Target, a conserved virulence factor B first S1 domain-containing protein from Verrucomicrobiae: MANIGERASLRILHEKTFGLFLDGGELGEILLPRREMPVKWALGDSVDVFIYLDSEDRQVATLKIPKAIPGQFSRLKCVAITGVGAFLDWGLPKDLLVPFREQKVRMDVGKSYIVHVHLDEQTNRINRQHPHRPAHGSRLLPISG

Starting design, an 86-residue minibinder: MSEVERQMRKLLRLIQRELGSPYKVQVSIIIERLKSGRYYMKVIVIFDEPEDDPEEVRRVERKASKYVDELVEFLRREFKKLLKKQ

Predicted starting complex, target first:
Amino acid sequence: MANIGERASLRILHEKTFGLFLDGGELGEILLPRREMPVKWALGDSVDVFIYLDSEDRQVATLKIPKAIPGQFSRLKCVAITGVGAFLDWGLPKDLLVPFREQKVRMDVGKSYIVHVHLDEQTNRINRQHPHRPAHGSRLLPISG
Amino acid sequence: MSEVERQMRKLLRLIQRELGSPYKVQVSIIIERLKSGRYYMKVIVIFDEPEDDPEEVRRVERKASKYVDELVEFLRREFKKLLKKQ
Repeated sequence: MANIGERASLRILHEKTFGLFLDGGELGEILLPRREMPVKWALGDSVDVFIYLDSEDRQVATLKIPKAIPGQFSRLKCVAITGVGAFLDWGLPKDLLVPFREQKVRMDVGKSYIVHVHLDEQTNRINRQHPHRPAHGSRLLPISG
Repeated sequence: MSEVERQMRKLLRLIQRELGSPYKVQVSIIIERLKSGRYYMKVIVIFDEPEDDPEEVRRVERKASKYVDELVEFLRREFKKLLKKQ
């Protein structure tokens, strides 16, 4: 079973301009970008990947193993600070964002930090009447319906 | 201050006391709704250390793991409550 934030072995369904599309089961087709394609591959082969979300919330796969495997403590280097937050190199094509609003202590480019990352997914049960209230647990990413 | 914030501070203080100076511990919580209708919560616990010491990861894990697990489980339960209709 394929889940976001986990490793999985997924079957190659077809190739498109952007790369390979893998069978993610209930997640649907998951893109393995062309620049990350294995040297040898064939339709129907299974590939070991890590599944994550890109900056546009698309489900993508990578052959890379993140330095901060969810549930583990890892040492990550801060590689950039922008107007939205600090970016940590966790070994994936997309850096790990730590938003400024969630920082009490400012991070510095070039410094390393010990981090523990946890990802938790909840199925949307009934979203028919989302009262126009954003989630107040995080001031950066309320999702209002 | 909300009860959630109070409990988070309590757990972060326990972690910081267990590690001792000079550590500073903070948590980042991000909740996103995916196009599929699923919700994700990302919890990032960050340990600011003043010295670059490659062996500190194991020390931090040994001393803080219990409290980090409690924090994550607490936040997971609060996340479920947030998603339920009242």

The binder's strand 2 pairs backbone to backbone with the target strand running from I114 to Q122. Binder helix 2 lies over target F73 and H118, strand 1 reaches target P99 and V105, and an acidic loop meets target R75. All structures and outcomes here are model predictions, not experimental results.

Each step makes substitutions in the binder and is compared with the reference, the best design so far.

## Step 1

Q: M41 pairs with target D120, D48 touches target Y113, and E49 forms a salt bridge with target R75. Is predicted binding lower or higher after M41F+D48Q+E49Q?

A: Lower. F41 adds contact with target H118, but Q48 shifts to target V105 and Q49 loses the bridge. Removing loop charge may contribute, though no substitution is isolated.

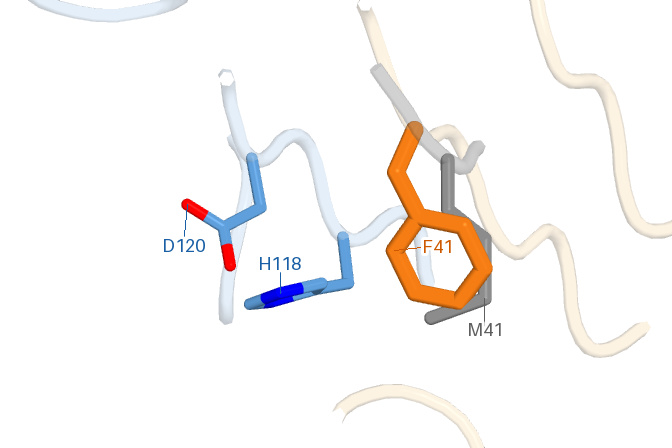
M41F beside target H118 and D120, with the old side chain gray, the new one orange and target residues blue. Each close-up shows one of several predicted models, with close polar atoms joined by dashes; the discussion ignores those that don't recur across predictions.

## Step 2

Q: R33 grazes target N127, I44 touches target L96, and E61 rests against target F73. Would you estimate that R33Y+I44V+E61P strengthens, weakens or preserves binding?

A: Weakens it greatly, by this estimate. The binder can no longer be placed reliably. Proline generally strains helices, but any of the three could be responsible.

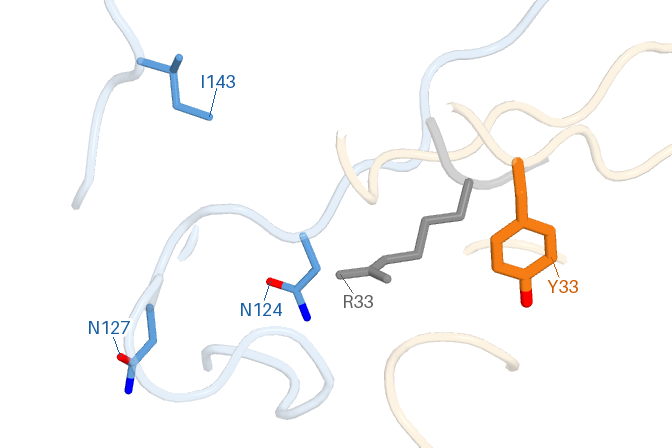
R33Y with target N124, N127 and I143.

## Step 3

Q: E61, in helix 2, touches target F73. What does E61M alone do to predicted affinity?

A: Lowers it sharply, again leaving the binding geometry uncertain. Position 61 appears sensitive even without proline, for reasons the contacts do not explain.

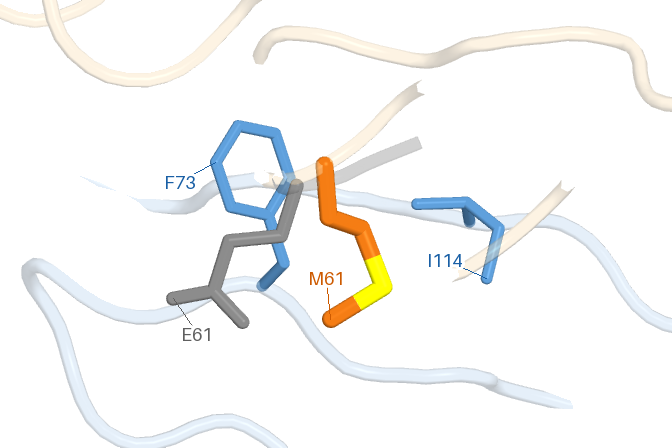
E61M with target F73 and I114.

## Step 4

Q: I29, in strand 1, only brushes target E102. Is I29V predicted to be affinity-enhancing, affinity-reducing or affinity-neutral?

A: Affinity-neutral. V29 meets target I143 and binder I31 gains target L140, while binder Y40 loses target L53. These shifts may cancel.

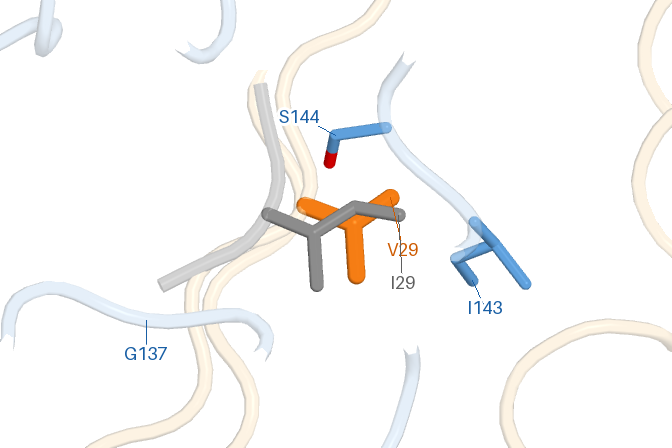
I29V with target G137, I143 and S144.

## Step 5

Q: I30 touches target P99, F47 lies against target F73 and I114, and F79 meets target Q122. Which predicted bin fits I30Y+F47W+F79Y: stronger binder, weaker binder or no change?

A: Much weaker binder, with no dependable docking arrangement. All three side chains grow, so crowding is plausible, but the blame cannot be divided.

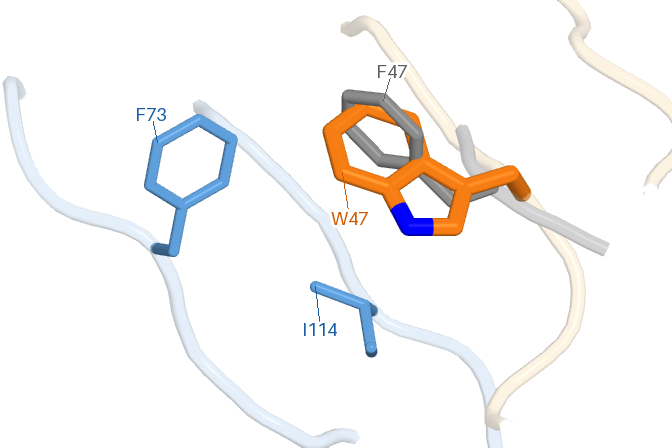
F47W with target F73 and I114.

## Step 6

Q: I29 brushes target E102, I46 nestles among target V98, M107, Y113 and V115, and E49 bridges to target R75. What verdict would you predict for I29L+I46V+E49R?

A: Neutral; predicted binding is flat. V46 keeps only target M107 and Y113, and R49 trades the bridge for a backbone hydrogen bond to target K111. L29 reaches target L141 and binder I44 picks up target V98, perhaps offsetting the losses.

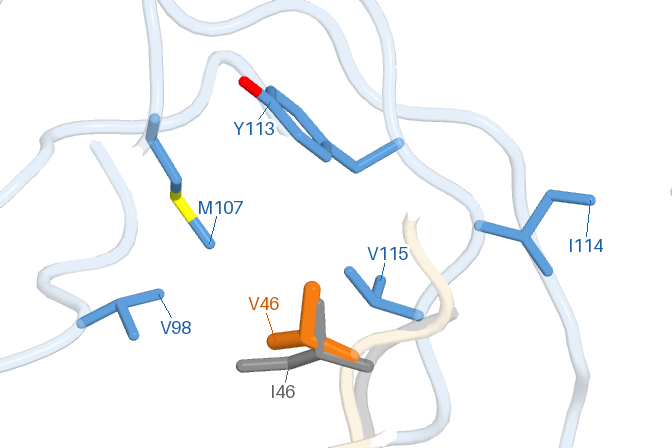
I46V with target V98, M107, Y113 and V115.

## Step 7

Q: R33, in strand 1, grazes target N127. Is predicted binding lower or higher after R33G?

A: Neither; essentially the same. G33 makes only glancing contact with target D57 and H136. The arginine apparently contributes little here.

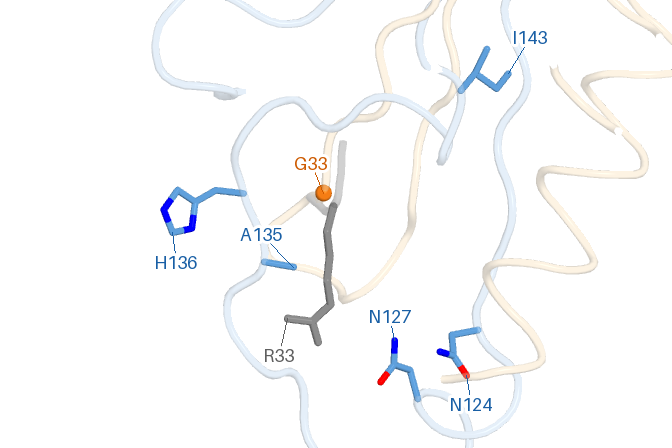
R33G with target N124, N127 and H136.

## Step 8

Q: E32, in strand 1, sits near the like charge of target D57. Would you estimate that E32K strengthens, weakens or preserves binding?

A: Strengthens it, by this estimate. K32 lies against target D57 and forms a salt bridge, probably turning repulsion into attraction. This design becomes the reference.

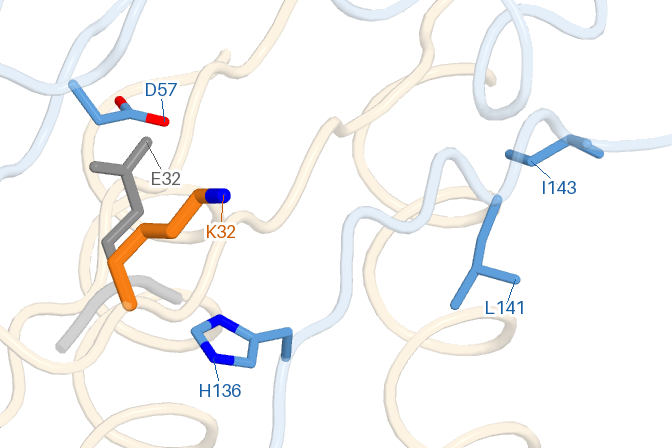
E32K with target D57, H136 and L141.

## Step 9

Q: L12 makes no lasting target contact, R38 bridges to target E26 and E121, and F79 touches target Q122. What does L12M+R38E+F79M do to predicted affinity?

A: Lowers it. M12 stays off the interface and M79 keeps its partner, while E38 puts negative charge beside both target glutamates. That repulsion is the likeliest cause, though it is not tested alone.

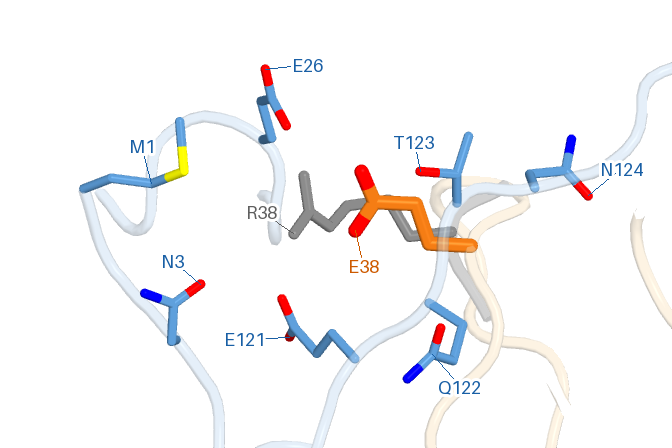
R38E with target E26 and E121.

## Step 10

Q: I31 skims target G137, M41 pairs with target D120, and F47 pairs with target I114 while covering it and F73. Is I31V+M41E+F47A predicted to be affinity-enhancing, affinity-reducing or affinity-neutral?

A: Strongly affinity-reducing. The backbone bonds survive, but A47 loses the ring's hydrophobic contacts and binder S65 leaves target F73. That loss may matter, as may placing acidic E41 near target D120.

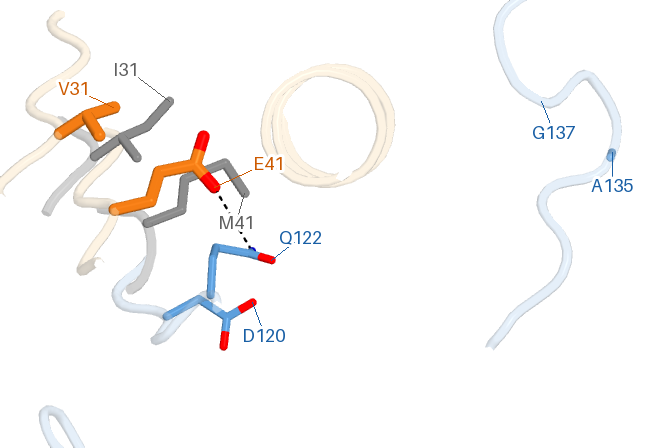
M41E and I31V with target D120, Q122 and G137.

## Step 11

Q: V72, in helix 2, touches target H118. Which predicted bin fits V72I: stronger binder, weaker binder or no change?

A: No change. I72 keeps the same partner, so the extra carbon seems to fit without adding anything.

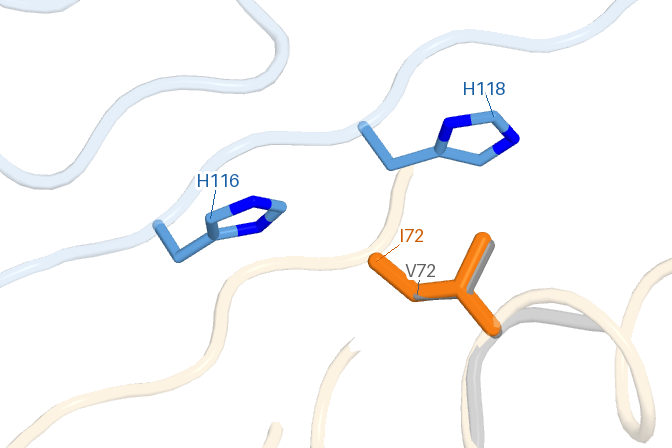
V72I with target H116 and H118.

## Step 12

Q: K42, in strand 2, touches target L119. In helix 2, L82 has no lasting target contact and L83 meets target Q122. What verdict would you predict for K42E+L82F+L83V?

A: Very favourable; predicted binding rises greatly, making this the reference. E42 still touches target L119, and F82 stays off the interface. V83 extends to target T123 and N124, with a backbone hydrogen bond to the latter, while binder S28 and I29 engage target E102. Better seating of the helix end and strand 1 may explain the gain, but no single substitution can take the credit.

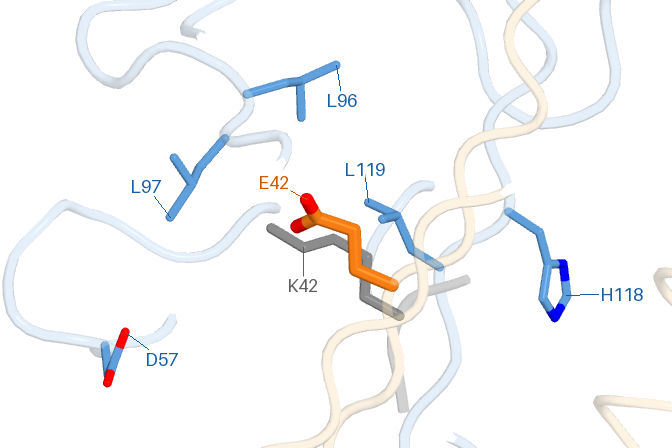
K42E with target D57, L96 and L119.

## Step 13

Q: Loop residue E49 bridges to target R75 and touches target I114. Is predicted binding lower or higher after E49K?

A: Lower. K49 only skims target S112 and Y113, and strand 1 loses contacts with target E102. The missing bridge probably costs affinity, as it may in step 1; other gains could mask that cost in step 6.

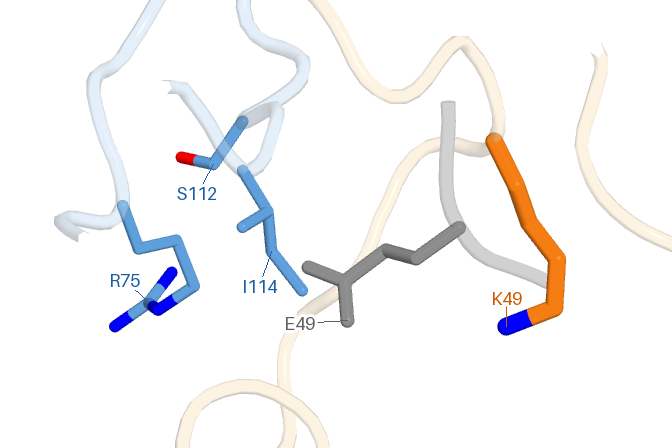
E49K with target R75, S112 and I114.

## Step 14

Q: M8 grazes target I143, S28 touches target E102, and K80 touches target Q122. Would you estimate that M8Y+S28Y+K80N strengthens, weakens or preserves binding?

A: Weakens it, by this estimate. Y8 finds target L141 and Y28 finds target V98 and P99, but N80 retreats and binder I29 loses its hydrogen bond to target E102. The bulky Y28 may displace strand 1, although it is not isolated.

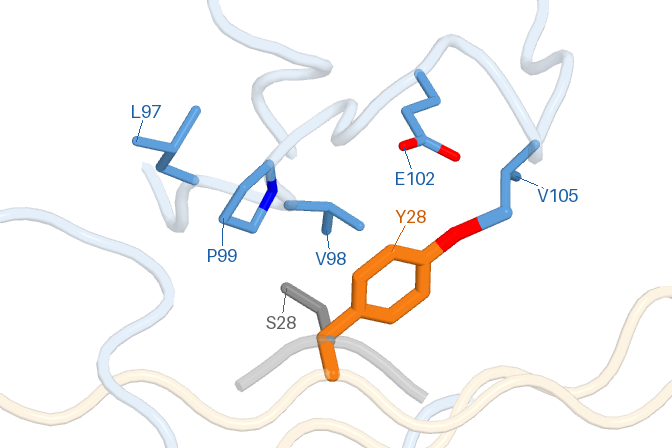
S28Y with target V98, P99 and E102.

## Step 15

Q: I46 touches target V98, M107 and Y113, E56 meets target I114, and F79 spans target D120 to Q122 and L140. What does I46T+E56Q+F79K do to predicted affinity?

A: Lowers it sharply. T46 loses target V98 and Q56 drifts from target I114. K79 gains a salt bridge to target D120 but loses L140. Since similarly sized valine at 46 is tolerated in step 6, polar groups at hydrophobic contacts are a plausible, unisolated cause.

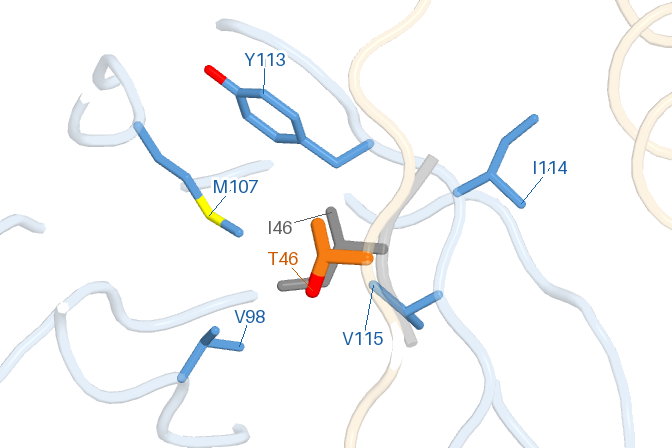
I46T with target V98, M107 and Y113.

## Step 16

Q: V45, in strand 2, pairs with the backbone of target H116. Is V45I predicted to be affinity-enhancing, affinity-reducing or affinity-neutral?

A: Affinity-neutral. I45 keeps the pairing, presumably because both branched side chains suit a strand.

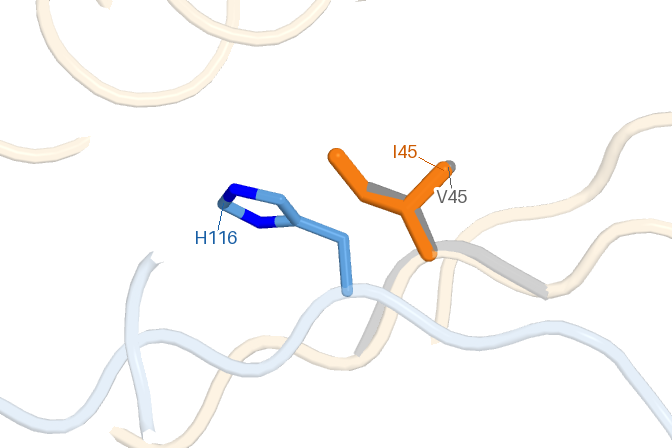
V45I with target H116.

## The resulting design

The overall best carries E32K+K42E+L82F+L83V, from steps 8 and 12. It is predicted to bind far better than the start, through a confidently modelled interface.

Final design: MSEVERQMRKLLRLIQRELGSPYKVQVSIIIKRLKSGRYYMEVIVIFDEPEDDPEEVRRVERKASKYVDELVEFLRREFKKFVKKQ

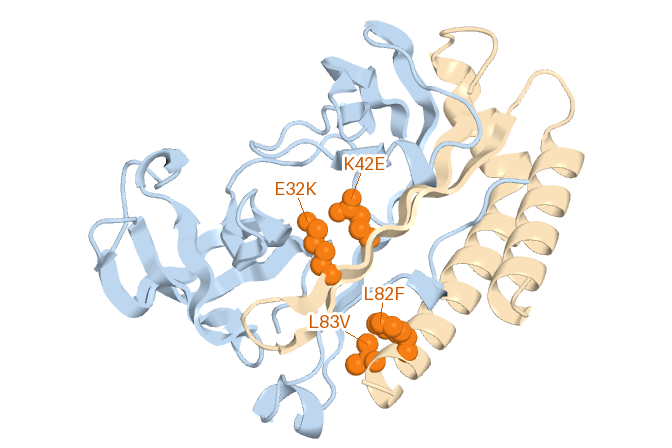
The final complex, with the target pale blue, the binder pale orange and the side chains that differ from the start as orange spheres.

## What this target wants

The predictions favor a binder strand, residues 39 to 47, paired along target I114 to Q122 and supported by hydrophobic side chains. These include an aliphatic residue at binder 46 against target M107 and Y113, and phenylalanine at 47 against target F73 and I114. Along helix 2, they favor keeping E61 and F79, while binder 72 accepts valine or isoleucine. E42, F82 and V83 are favored as a set.

They also favor complementary charges: lysine at binder 32 for target D57, arginine at 38 for target E121, and glutamate at 49 for target R75.

The clearest things to avoid are methionine at binder 61, lysine at 49 and glutamate at 32. Combined substitutions also caution against an acid at 38, bulk at 28, resizing 47, and polar residues at 46 or 79.